Client: My target is the acyl carrier protein (PedN-like protein) from Profftella: MTKNNIFNVIKKNILDTLPKISPHIISYEKKLVDLGANSVDRIEIIIMSMKDLNIKIPLLNFSKVSTIEDLINVFFAKLN

My starting antibody Fv is: VH: QVQLQQSGAELVKPGASVKLSCKASGYTRRGRSVYWVKQRPGQGLEWIGEIDPLDGDTNFNEKFKSKATLTVDKSSSTAYMQLSSLTSEDSAVYYCTRLFTMAYWGQGTLVTVSA VL: DIQMTQSPASLSVSVGETVTITCRASENLGGFLAWYQQKQGKSPQLLVYAASFLKDGVPSRFSGSGSGTQYSLKINSLQSEDFGSYYCQHNDGNIVTFGGGTKLEIK

In silico complex, binder last:
């Protein structure tokens, strides 16, 4: 599983959770809060991405996640 | 802001079926989980099942697998729960909720099963 | 199936007191635990998610804690609007389980 494959999974779940967001503004360096995700939106994106990747990671492992790249790195570490 | 509007109260006879609805209005967030929860009078909360509003995939509490059928109408942003073979044990308030965290709740639908 | 034991089942307290409600699970929940408040005749409302994170708008007198199999909800300096029922909930992405509830009554 590549980081770009993980990114595309996260991007799909961002768009499913926040459907008004333009796909073009979703990038590695973006913070979920800057896309308009509140705290429950962030959990939704994380959980649905774990489900799509078929992995389970304790939620405390995401406590320092700020950017999409931070989220990719948590998933990538679990998958590789 | 997500608002979940549920259908009105139902008075039904034992053995009948009822179909409850849960419509999202003003919704700008979708998520991938619509949950249904049962609460009998004076009692606690009990999870019935969930449906993904995007693809219709379902997951049930085993206790309710033969009792409840979950569907969605994507064009109207409405989720449905049909309860079959009703008994007095099915008399309850039924809630729909959305998101993994169940952050958004409908107002509940009272179902009364009475001979 | 996961068993969730919530205690106490009911509690009679005065405004200004501090209350702790506990939720014990038959297996490690990995922090996938939420707390809900339900006032008489109303829908439940989310208070805490992921064991310890307050939903936006929830007063800071509420706090969640715990890990593994044991979790707590604490209410400092109870207000009159805090009376009602409280439920813990586990969602592992597959199975959802609620605790039996705690009814918090005015003394």
């Amino acid at each position: 599983m590549t980081k770009n494959n993980i990114f595309n999974v996260i991007k799909k779940n961002i768009l499913d959770t926040l459907p008004k967001i333009s796909p073009h503004i979703i990038s590695y360096e973006k913070k979920l809060v800057d896309l308009g995700a509140n705290s429950v939106d962030r959990i939704e994106i994380i959980i649905m991405s774990m489900k799509d990747l078929n992995i389970k990671i304790p939620l405390l492992n995401f406590s320092k996640v700020s950017t999409i790249e931070d989220l990719i790195n948590v998933f990538f570490a679990k998958l590789n | 802001q997500v608002q979940l509007q549920q259908s009105g109260a139902e008075l039904v006879k034992p053995g009948a079926s009822v179909k409850l609805s849960c419509k999202a209005s003003g919704y700008t967030r979708r998520g991938r989980s619509v949950y249904w929860v049962k609460q009998r009078p004076g009692q606690g909360l009990e999870w019935i099942g969930e449906i993904d509003p995007l693809d219709g995939d379902t997951n049930f509490n085993e206790k309710f697998k033969s009792k409840a059928t979950l569907t969605v109408d994507k064009s109207s942003s409405t989720a449905y729960m049909q309860l079959s073979s009703l008994t007095s044990e099915d008399s309850a308030v039924y809630y729909c909720t959305r998101l993994f965290t169940m952050a958004y709740w409908g107002q509940g639908t009272l179902v009364t099963v009475s001979a | 199936d996961i068993q969730m034991t919530q205690s106490p089942a009911s509690l009679s307290v005065s405004v200004g007191e501090t209350v702790t409600i506990t939720c014990r699970a038959s297996e490690n929940l990995g922090g996938f635990l939420a707390w809900y408040q339900q006032k008489q005749g109303k829908s439940p409302q989310l208070l805490v998610y992921a064991a310890s994170f307050l939903k936006d708008g929830v007063p800071s007198r509420f706090s969640g804690s715990g890990s593994g199999t044991q979790y707590s909800l604490k209410i400092n300096s109870l207000q009159s609007e805090d009376f009602g029922s409280y439920y813990c909930q586990h969602n592992d992405g597959n199975i959802v389980t609620f605790g039996g509830g705690t009814k918090l009554e005015i003394k």

Consultant: Every structure, gain, loss and neutral result discussed here is computed rather than measured.

Client: Numbering each chain sequentially, the first trial is light Gly30 to Asp. The glycine grazes target Pro58 and Leu59. Would ordering this give me a better binder?

Consultant: Yes, a better binder is predicted, and it becomes the baseline. The aspartate rests against target Pro58, so the gain probably comes from supplying a side chain where glycine has none.

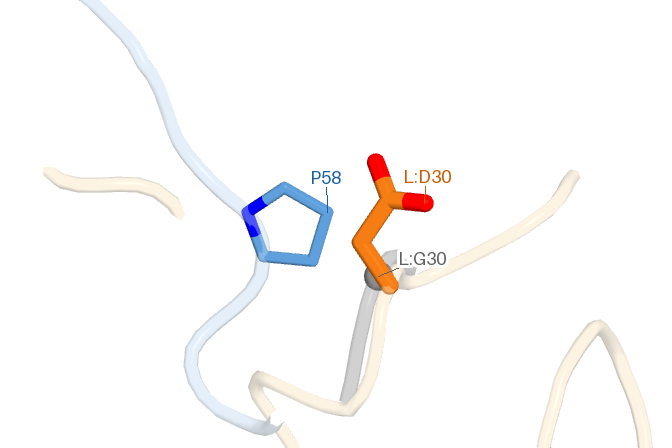
Light Gly30 to Asp beside target Pro58, with the old side chain gray, the new one orange and target residues blue. Throughout, dashed lines are the polar contacts of just the one model drawn; only those that persist from model to model count as bonds in the text.

Client: What verdict would you give heavy Arg29 to Glu, Arg30 to Ser and Tyr104 to Asn, with light Tyr49 to Gly? On the target, heavy Arg29 salt-bridges Asp41, heavy Arg30 meets Thr17 and Pro19, heavy Tyr104 skims Asn38 and Val40, and light Tyr49 hydrogen-bonds Ser39 and lies against Ile43.

Consultant: Unfavourable; predicted binding goes down, so the baseline stays. Those contacts largely vanish. Placing glutamate near target Asp16 and stripping away the light Tyr49 ring are both plausible costs, but they cannot be separated here.

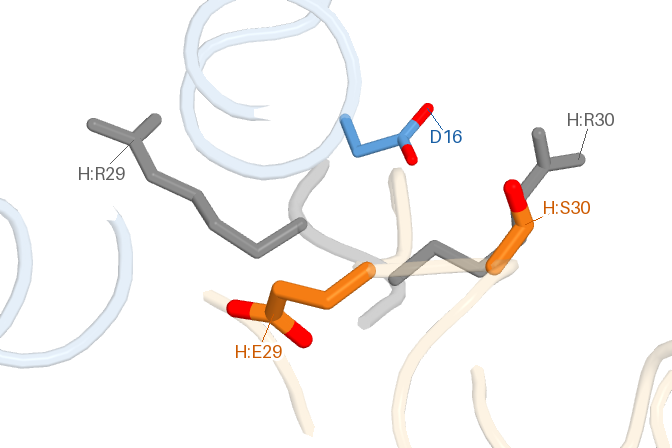
Heavy Arg29 to Glu and Arg30 to Ser near target Asp16, with the old binder overlaid on the new pose.

Client: Do light Phe32 to Tyr and Gly93 to Asn push affinity up or down? The phenylalanine sits against target Ile47, Lys56, Pro58 and Leu59, while the glycine has no lasting contact.

Consultant: Up, by prediction, and both join the baseline. The tyrosine keeps most of the ring's packing and hydrogen-bonds the backbone of target Ile57. The asparagine touches target Ile47 and bonds to its backbone. Either could explain the gain.

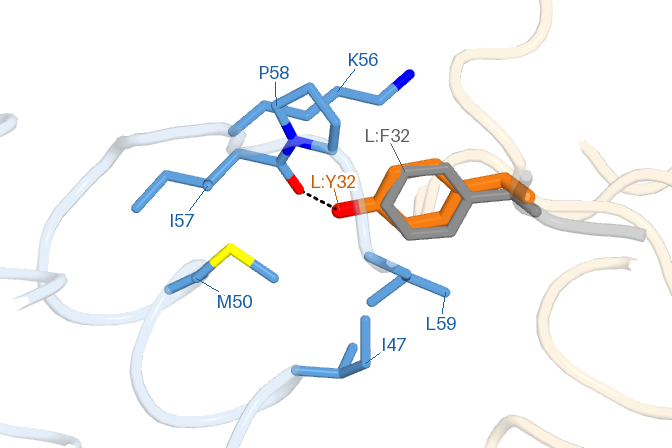
Light Phe32 to Tyr among target Ile47, Lys56, Ile57 and Leu59.

Client: Would heavy Tyr27 to Glu, Arg29 to His, Arg30 to Trp and Arg32 to Tyr give me a better binder? The first three respectively graze target Lys20, pair with Asp41 and lean on Pro19. Heavy Arg32 salt-bridges target Asp52, hydrogen-bonds Asn13 and Glu44, and lies along Met48.

Consultant: No, a worse binder is predicted, and none is kept. Heavy His29 and Tyr32 settle on target Thr17, while the other two contribute little contact. Losing the salt bridges to this acidic surface is the likely cost.

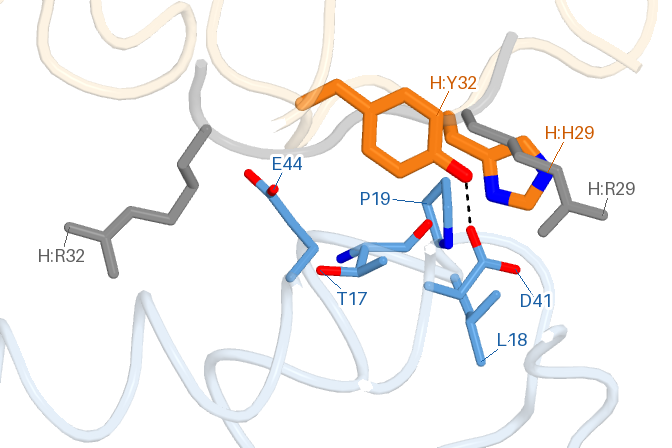
Heavy Arg32 to Tyr and Arg29 to His near target Thr17, Asp41 and Glu44, with the old binder overlaid on the new pose.

Client: How would you judge heavy Arg29 to Ser, Arg30 to Thr and Leu99 to Gly, with light Asn93 to Thr? The arginines contact target Asp41 and Pro19, the leucine target Val40 and Glu44, and the asparagine target Ile47.

Consultant: Neutral; predicted binding is flat, and the baseline stands. Heavy Gly99 and light Thr93 retain only faint contact. However, heavy Ser29 and Thr30 hydrogen-bond target Asp16, and heavy Arg32 picks up target Asp41, which may offset the losses.

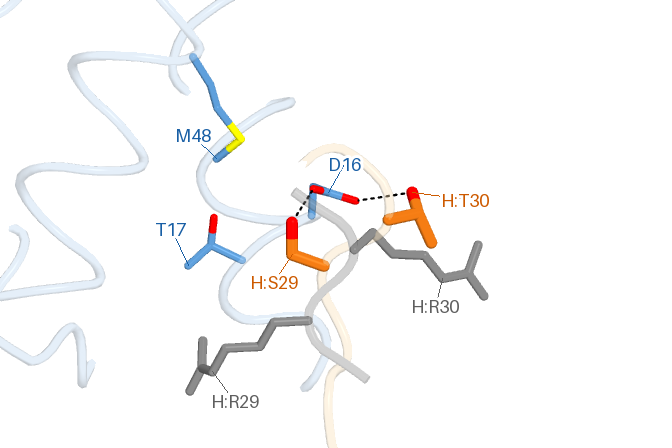
Heavy Arg29 to Ser and Arg30 to Thr near target Asp16 and Thr17, with the old binder overlaid on the new pose.

Client: Which way does affinity move with just heavy Arg29 to Ser, replacing the partner of target Asp41?

Consultant: Neither direction, the prediction suggests, so it is not adopted. The serine only brushes target Asp16, Thr17 and Pro19. That salt bridge appears dispensable, perhaps because pairing charges scarcely repays taking them out of water.

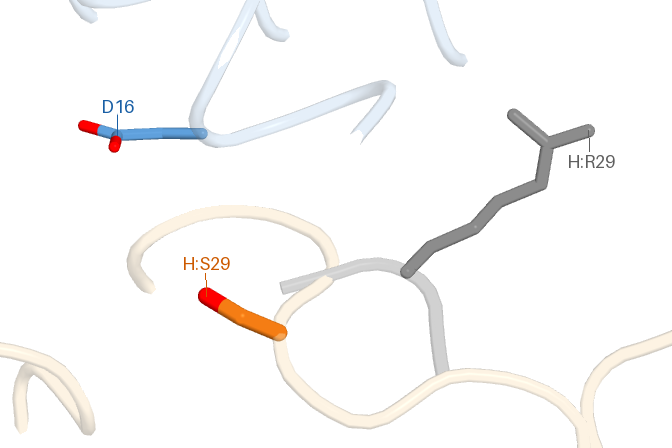
Heavy Arg29 to Ser near target Asp16, with the old binder overlaid on the new pose.

Client: Would I get a better binder from heavy Gly31 to Ser and Arg32 to Ala, with light Tyr32 to His and Asp56 to Glu? On the target, the glycine bonds to Asp16's backbone, the arginine engages Asn13, Glu44, Met48 and Asp52, the tyrosine meets Ile47, Lys56, Ile57 and Leu59, and the aspartate grazes Ser39.

Consultant: No, a far worse binder is predicted, and the baseline holds. The pose shifts. Light Glu56 gains hydrogen bonds to target Ser39, but heavy Ala32 loses the arginine's network and light His32 holds only target Leu59. Weakening both chains' grip probably outweighs the new bonds.

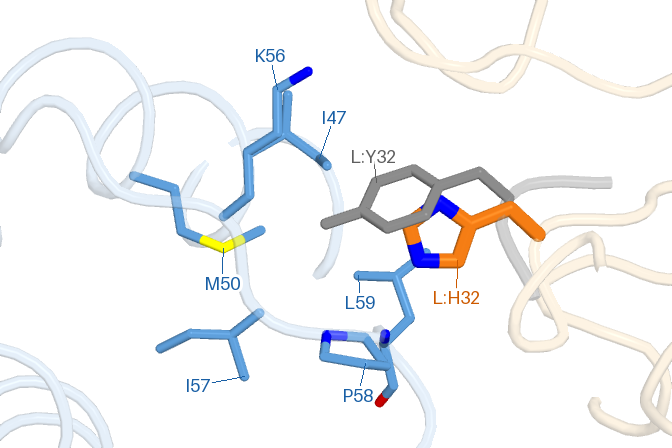
Light Tyr32 to His among target Ile47, Lys56, Ile57 and Leu59.

Client: What is your verdict on light Lys55 to Arg? The lysine has no persistent target contact.

Consultant: Neutral; computed binding is flat, and lysine stays. The arginine does not engage the target either and has the same charge, which likely explains it.

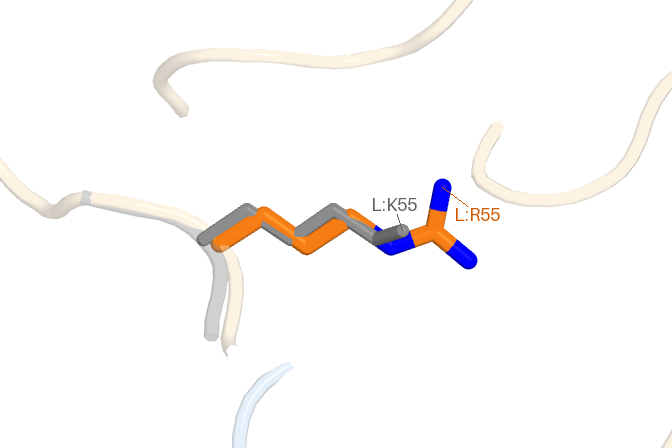
Light Lys55 to Arg, with no target residue near enough to draw.

Client: I'd welcome your opinion on whether heavy Arg30 to Thr raises or lowers affinity. The arginine rests on target Pro19.

Consultant: Neither, as modelled, so the baseline is unchanged. The threonine forms a main-chain hydrogen bond with target Thr17 instead, suggesting that the long side chain is not needed.

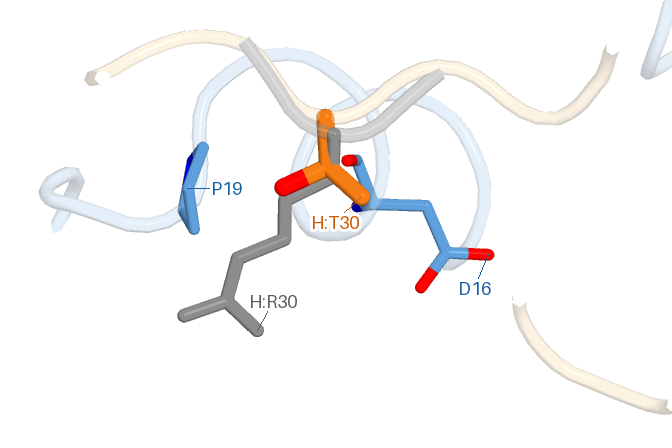
Heavy Arg30 to Thr near target Asp16 and Pro19.

Client: Would ordering heavy Glu50 to Trp and Thr101 to Trp improve my binder? The glutamate just reaches target Lys51, and the threonine sits against target Ile43.

Consultant: No, predicted binding is far worse, and both are dropped. Heavy Trp50 still only grazes target Lys51. Heavy Trp101 spreads over target Ile43, Ile47 and Leu59, but heavy Leu99 loses target Val40 and light Ala50 loses target Leu59. The bulky ring may crowd out its neighbours, though neither substitution is tested alone.

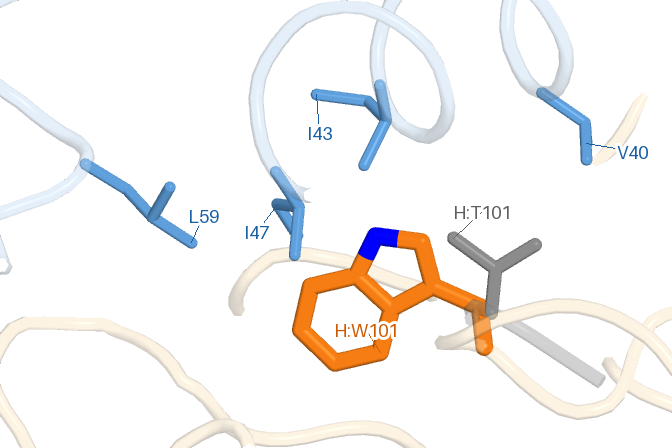
Heavy Thr101 to Trp among target Val40, Ile43, Ile47 and Leu59.

Client: What verdict would you give heavy Arg30 to Trp with light Tyr32 to Val? The arginine touches target Pro19; the tyrosine covers target Ile47, Lys56 and Leu59 and bonds to Ile57.

Consultant: Unfavourable; predicted binding falls sharply, so neither is kept. The tryptophan skims target Asp16, the valine reaches only target Leu59, and light Asp30 comes off target Pro58. Valine seems too short for this patch, and it has no hydroxyl to offer.

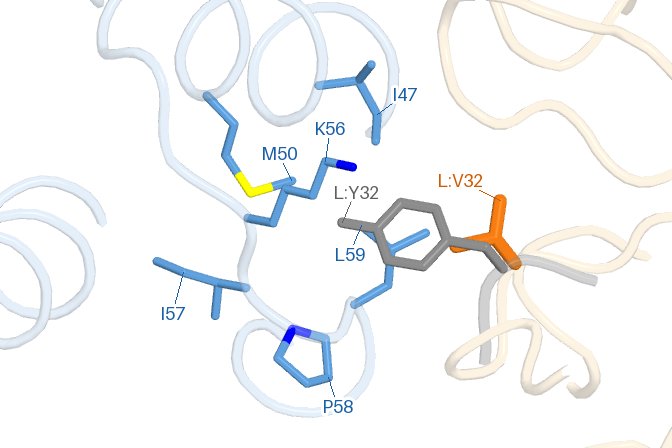
Light Tyr32 to Val among target Ile47, Ile57, Pro58 and Leu59.

Client: Does affinity go up or down with heavy Arg30 to Thr and Leu99 to Gly, plus light Asp30 to Gly and Tyr32 to Phe? The heavy pair touches target Pro19, Val40 and Glu44, and the light pair target Ile47 and the loop from Lys56 to Leu59.

Consultant: Far down, by prediction, and the baseline remains. The phenylalanine still packs but cannot bond to target Ile57, both glycines make only glancing contact, and the threonine has no steady partner. Both heavy substitutions appear in an earlier neutral trial, so suspicion falls on the light reversions, although heavy Arg32 also loses hydrogen bonds.

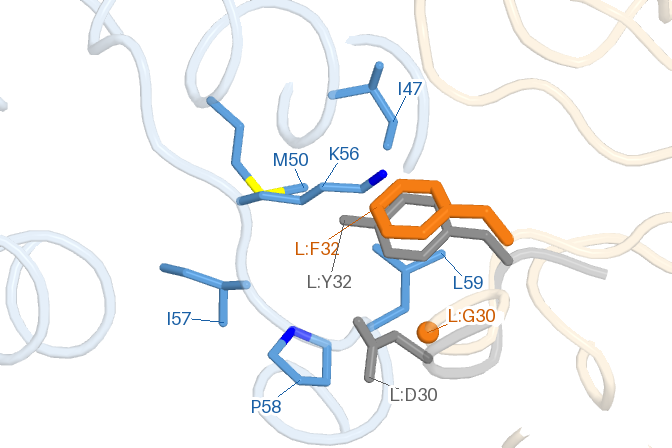
Light Tyr32 to Phe and Asp30 to Gly near target Ile47, Ile57, Pro58 and Leu59.

Client: Would heavy Arg29 to Lys and Arg30 to Trp, with light Asp30 to Leu and Tyr32 to Gln, make a better binder? The first three contact target Asp41, Pro19 and Pro58 respectively, and the tyrosine spans target Ile47, Lys56, Ile57 and Leu59.

Consultant: No, a worse one is expected, so nothing carries forward. The first three keep their partners, but the glutamine holds only target Leu59, and heavy Leu99 slips off target Val40. The missing tyrosine is again the likeliest cause.

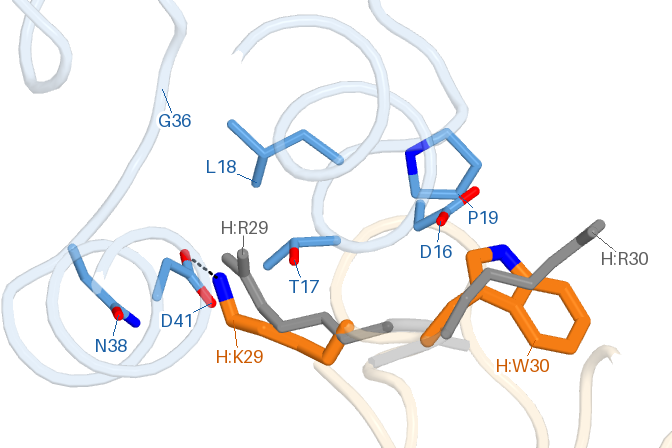
Heavy Arg29 to Lys and Arg30 to Trp near target Pro19 and Asp41.

Client: And your verdict on light Phe53 to Ser? The ring lightly touches target Ser63.

Consultant: Neutral; modelled binding is flat, and phenylalanine stays. The serine loses that touch, which presumably contributes little.

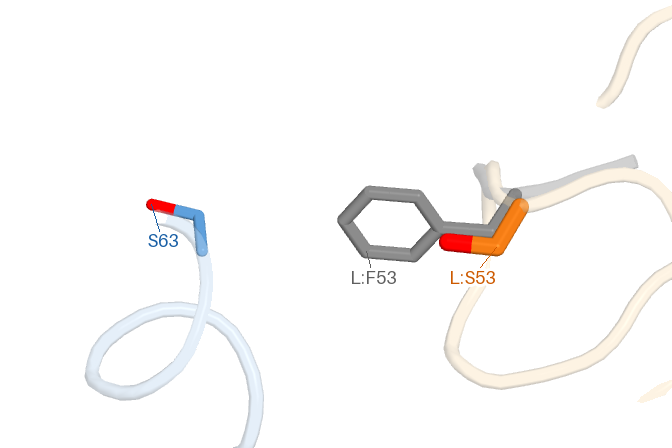
Light Phe53 to Ser beside target Ser63.

Client: Do heavy Arg29 to Ser and Gly31 to Arg, with light Lys55 to Arg and Asp92 to Tyr, push affinity up or down? Heavy Arg29 pairs with target Asp41, the glycine bonds to target Asp16's backbone, the lysine is unengaged, and light Asp92 grazes target Lys56.

Consultant: Up, as computed, and all four enter the baseline. The pose shifts: heavy Arg31 takes up target Asn13, Met48 and Asp52 despite the nearby positive charge of Lys12, while heavy Arg32 gains a salt bridge to target Asp16. Heavy Ser29 and Tyr27 hydrogen-bond that same aspartate. Light Tyr92 lies against target Lys56 with a backbone hydrogen bond, and light Arg55 reaches target Val40. Since heavy Ser29 and light Arg55 are each neutral alone, heavy Arg31 and light Tyr92 are the likelier contributors, but neither is isolated.

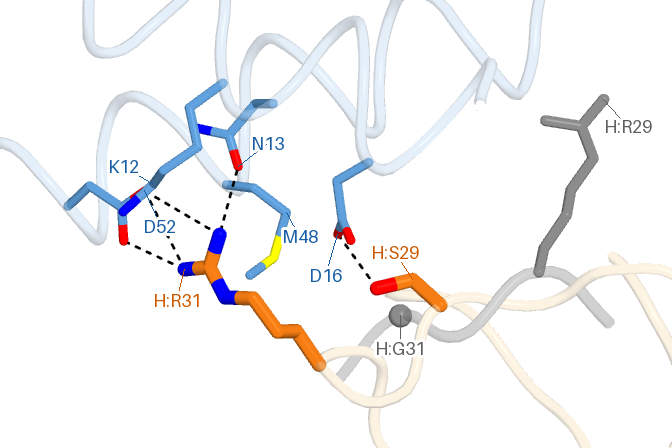
Heavy Gly31 to Arg and Arg29 to Ser near target Asn13, Asp16, Met48 and Asp52, with the old binder overlaid on the new pose.

Client: Would ordering heavy Ser29 to Thr give me a better binder? The serine hydrogen-bonds target Asp16.

Consultant: No, an equivalent binder is predicted, so serine stays. The threonine trades that bond for packing against the same residue, and heavy Tyr27 and Thr101 lose hydrogen bonds, apparently at little net cost.

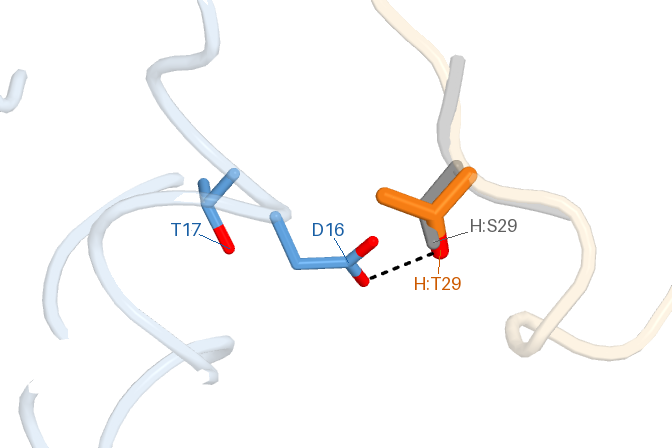
Heavy Ser29 to Thr near target Asp16 and Thr17.

Client: Which design comes out best overall?

Consultant: The current baseline, predicted to bind far better than the start, with a confidently modelled interface. It carries heavy Ser29 and Arg31, and light Asp30, Tyr32, Arg55, Tyr92 and Asn93: VH: QVQLQQSGAELVKPGASVKLSCKASGYTSRRRSVYWVKQRPGQGLEWIGEIDPLDGDTNFNEKFKSKATLTVDKSSSTAYMQLSSLTSEDSAVYYCTRLFTMAYWGQGTLVTVSA VL: DIQMTQSPASLSVSVGETVTITCRASENLDGYLAWYQQKQGKSPQLLVYAASFLRDGVPSRFSGSGSGTQYSLKINSLQSEDFGSYYCQHNYNNIVTFGGGTKLEIK

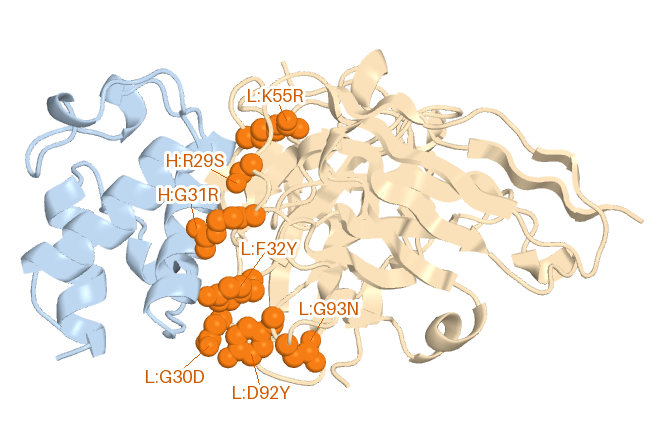
The final complex, with the target pale blue, the binder pale orange and side chains that differ from the start as orange spheres.

Client: What does this target want from a binder?

Consultant: Along the target loop from Lys56 to Leu59, the predictions favour packing combined with hydrogen bonds to the backbone. Light Asp30 helps on its own compared with glycine. Light Tyr32 offers both ring and hydroxyl, and every trial replacing it fares worse, though always alongside other substitutions. Light Tyr92 may extend that grip.

Facing target Asp16, Glu44 and Asp52, they favour arginine at heavy 32 and probably at heavy 31. Heavy 29 tolerates serine or threonine, heavy 30 threonine, and light 53 serine.

Around target Ser39, Ile43 and Ile47, they favour keeping the aromatic light Tyr49 and the small heavy Thr101. On the evidence of combined trials, avoid shrinking light Tyr49, putting acidic residues at heavy 27 or 29, and introducing tryptophan at heavy 30, 50 or 101.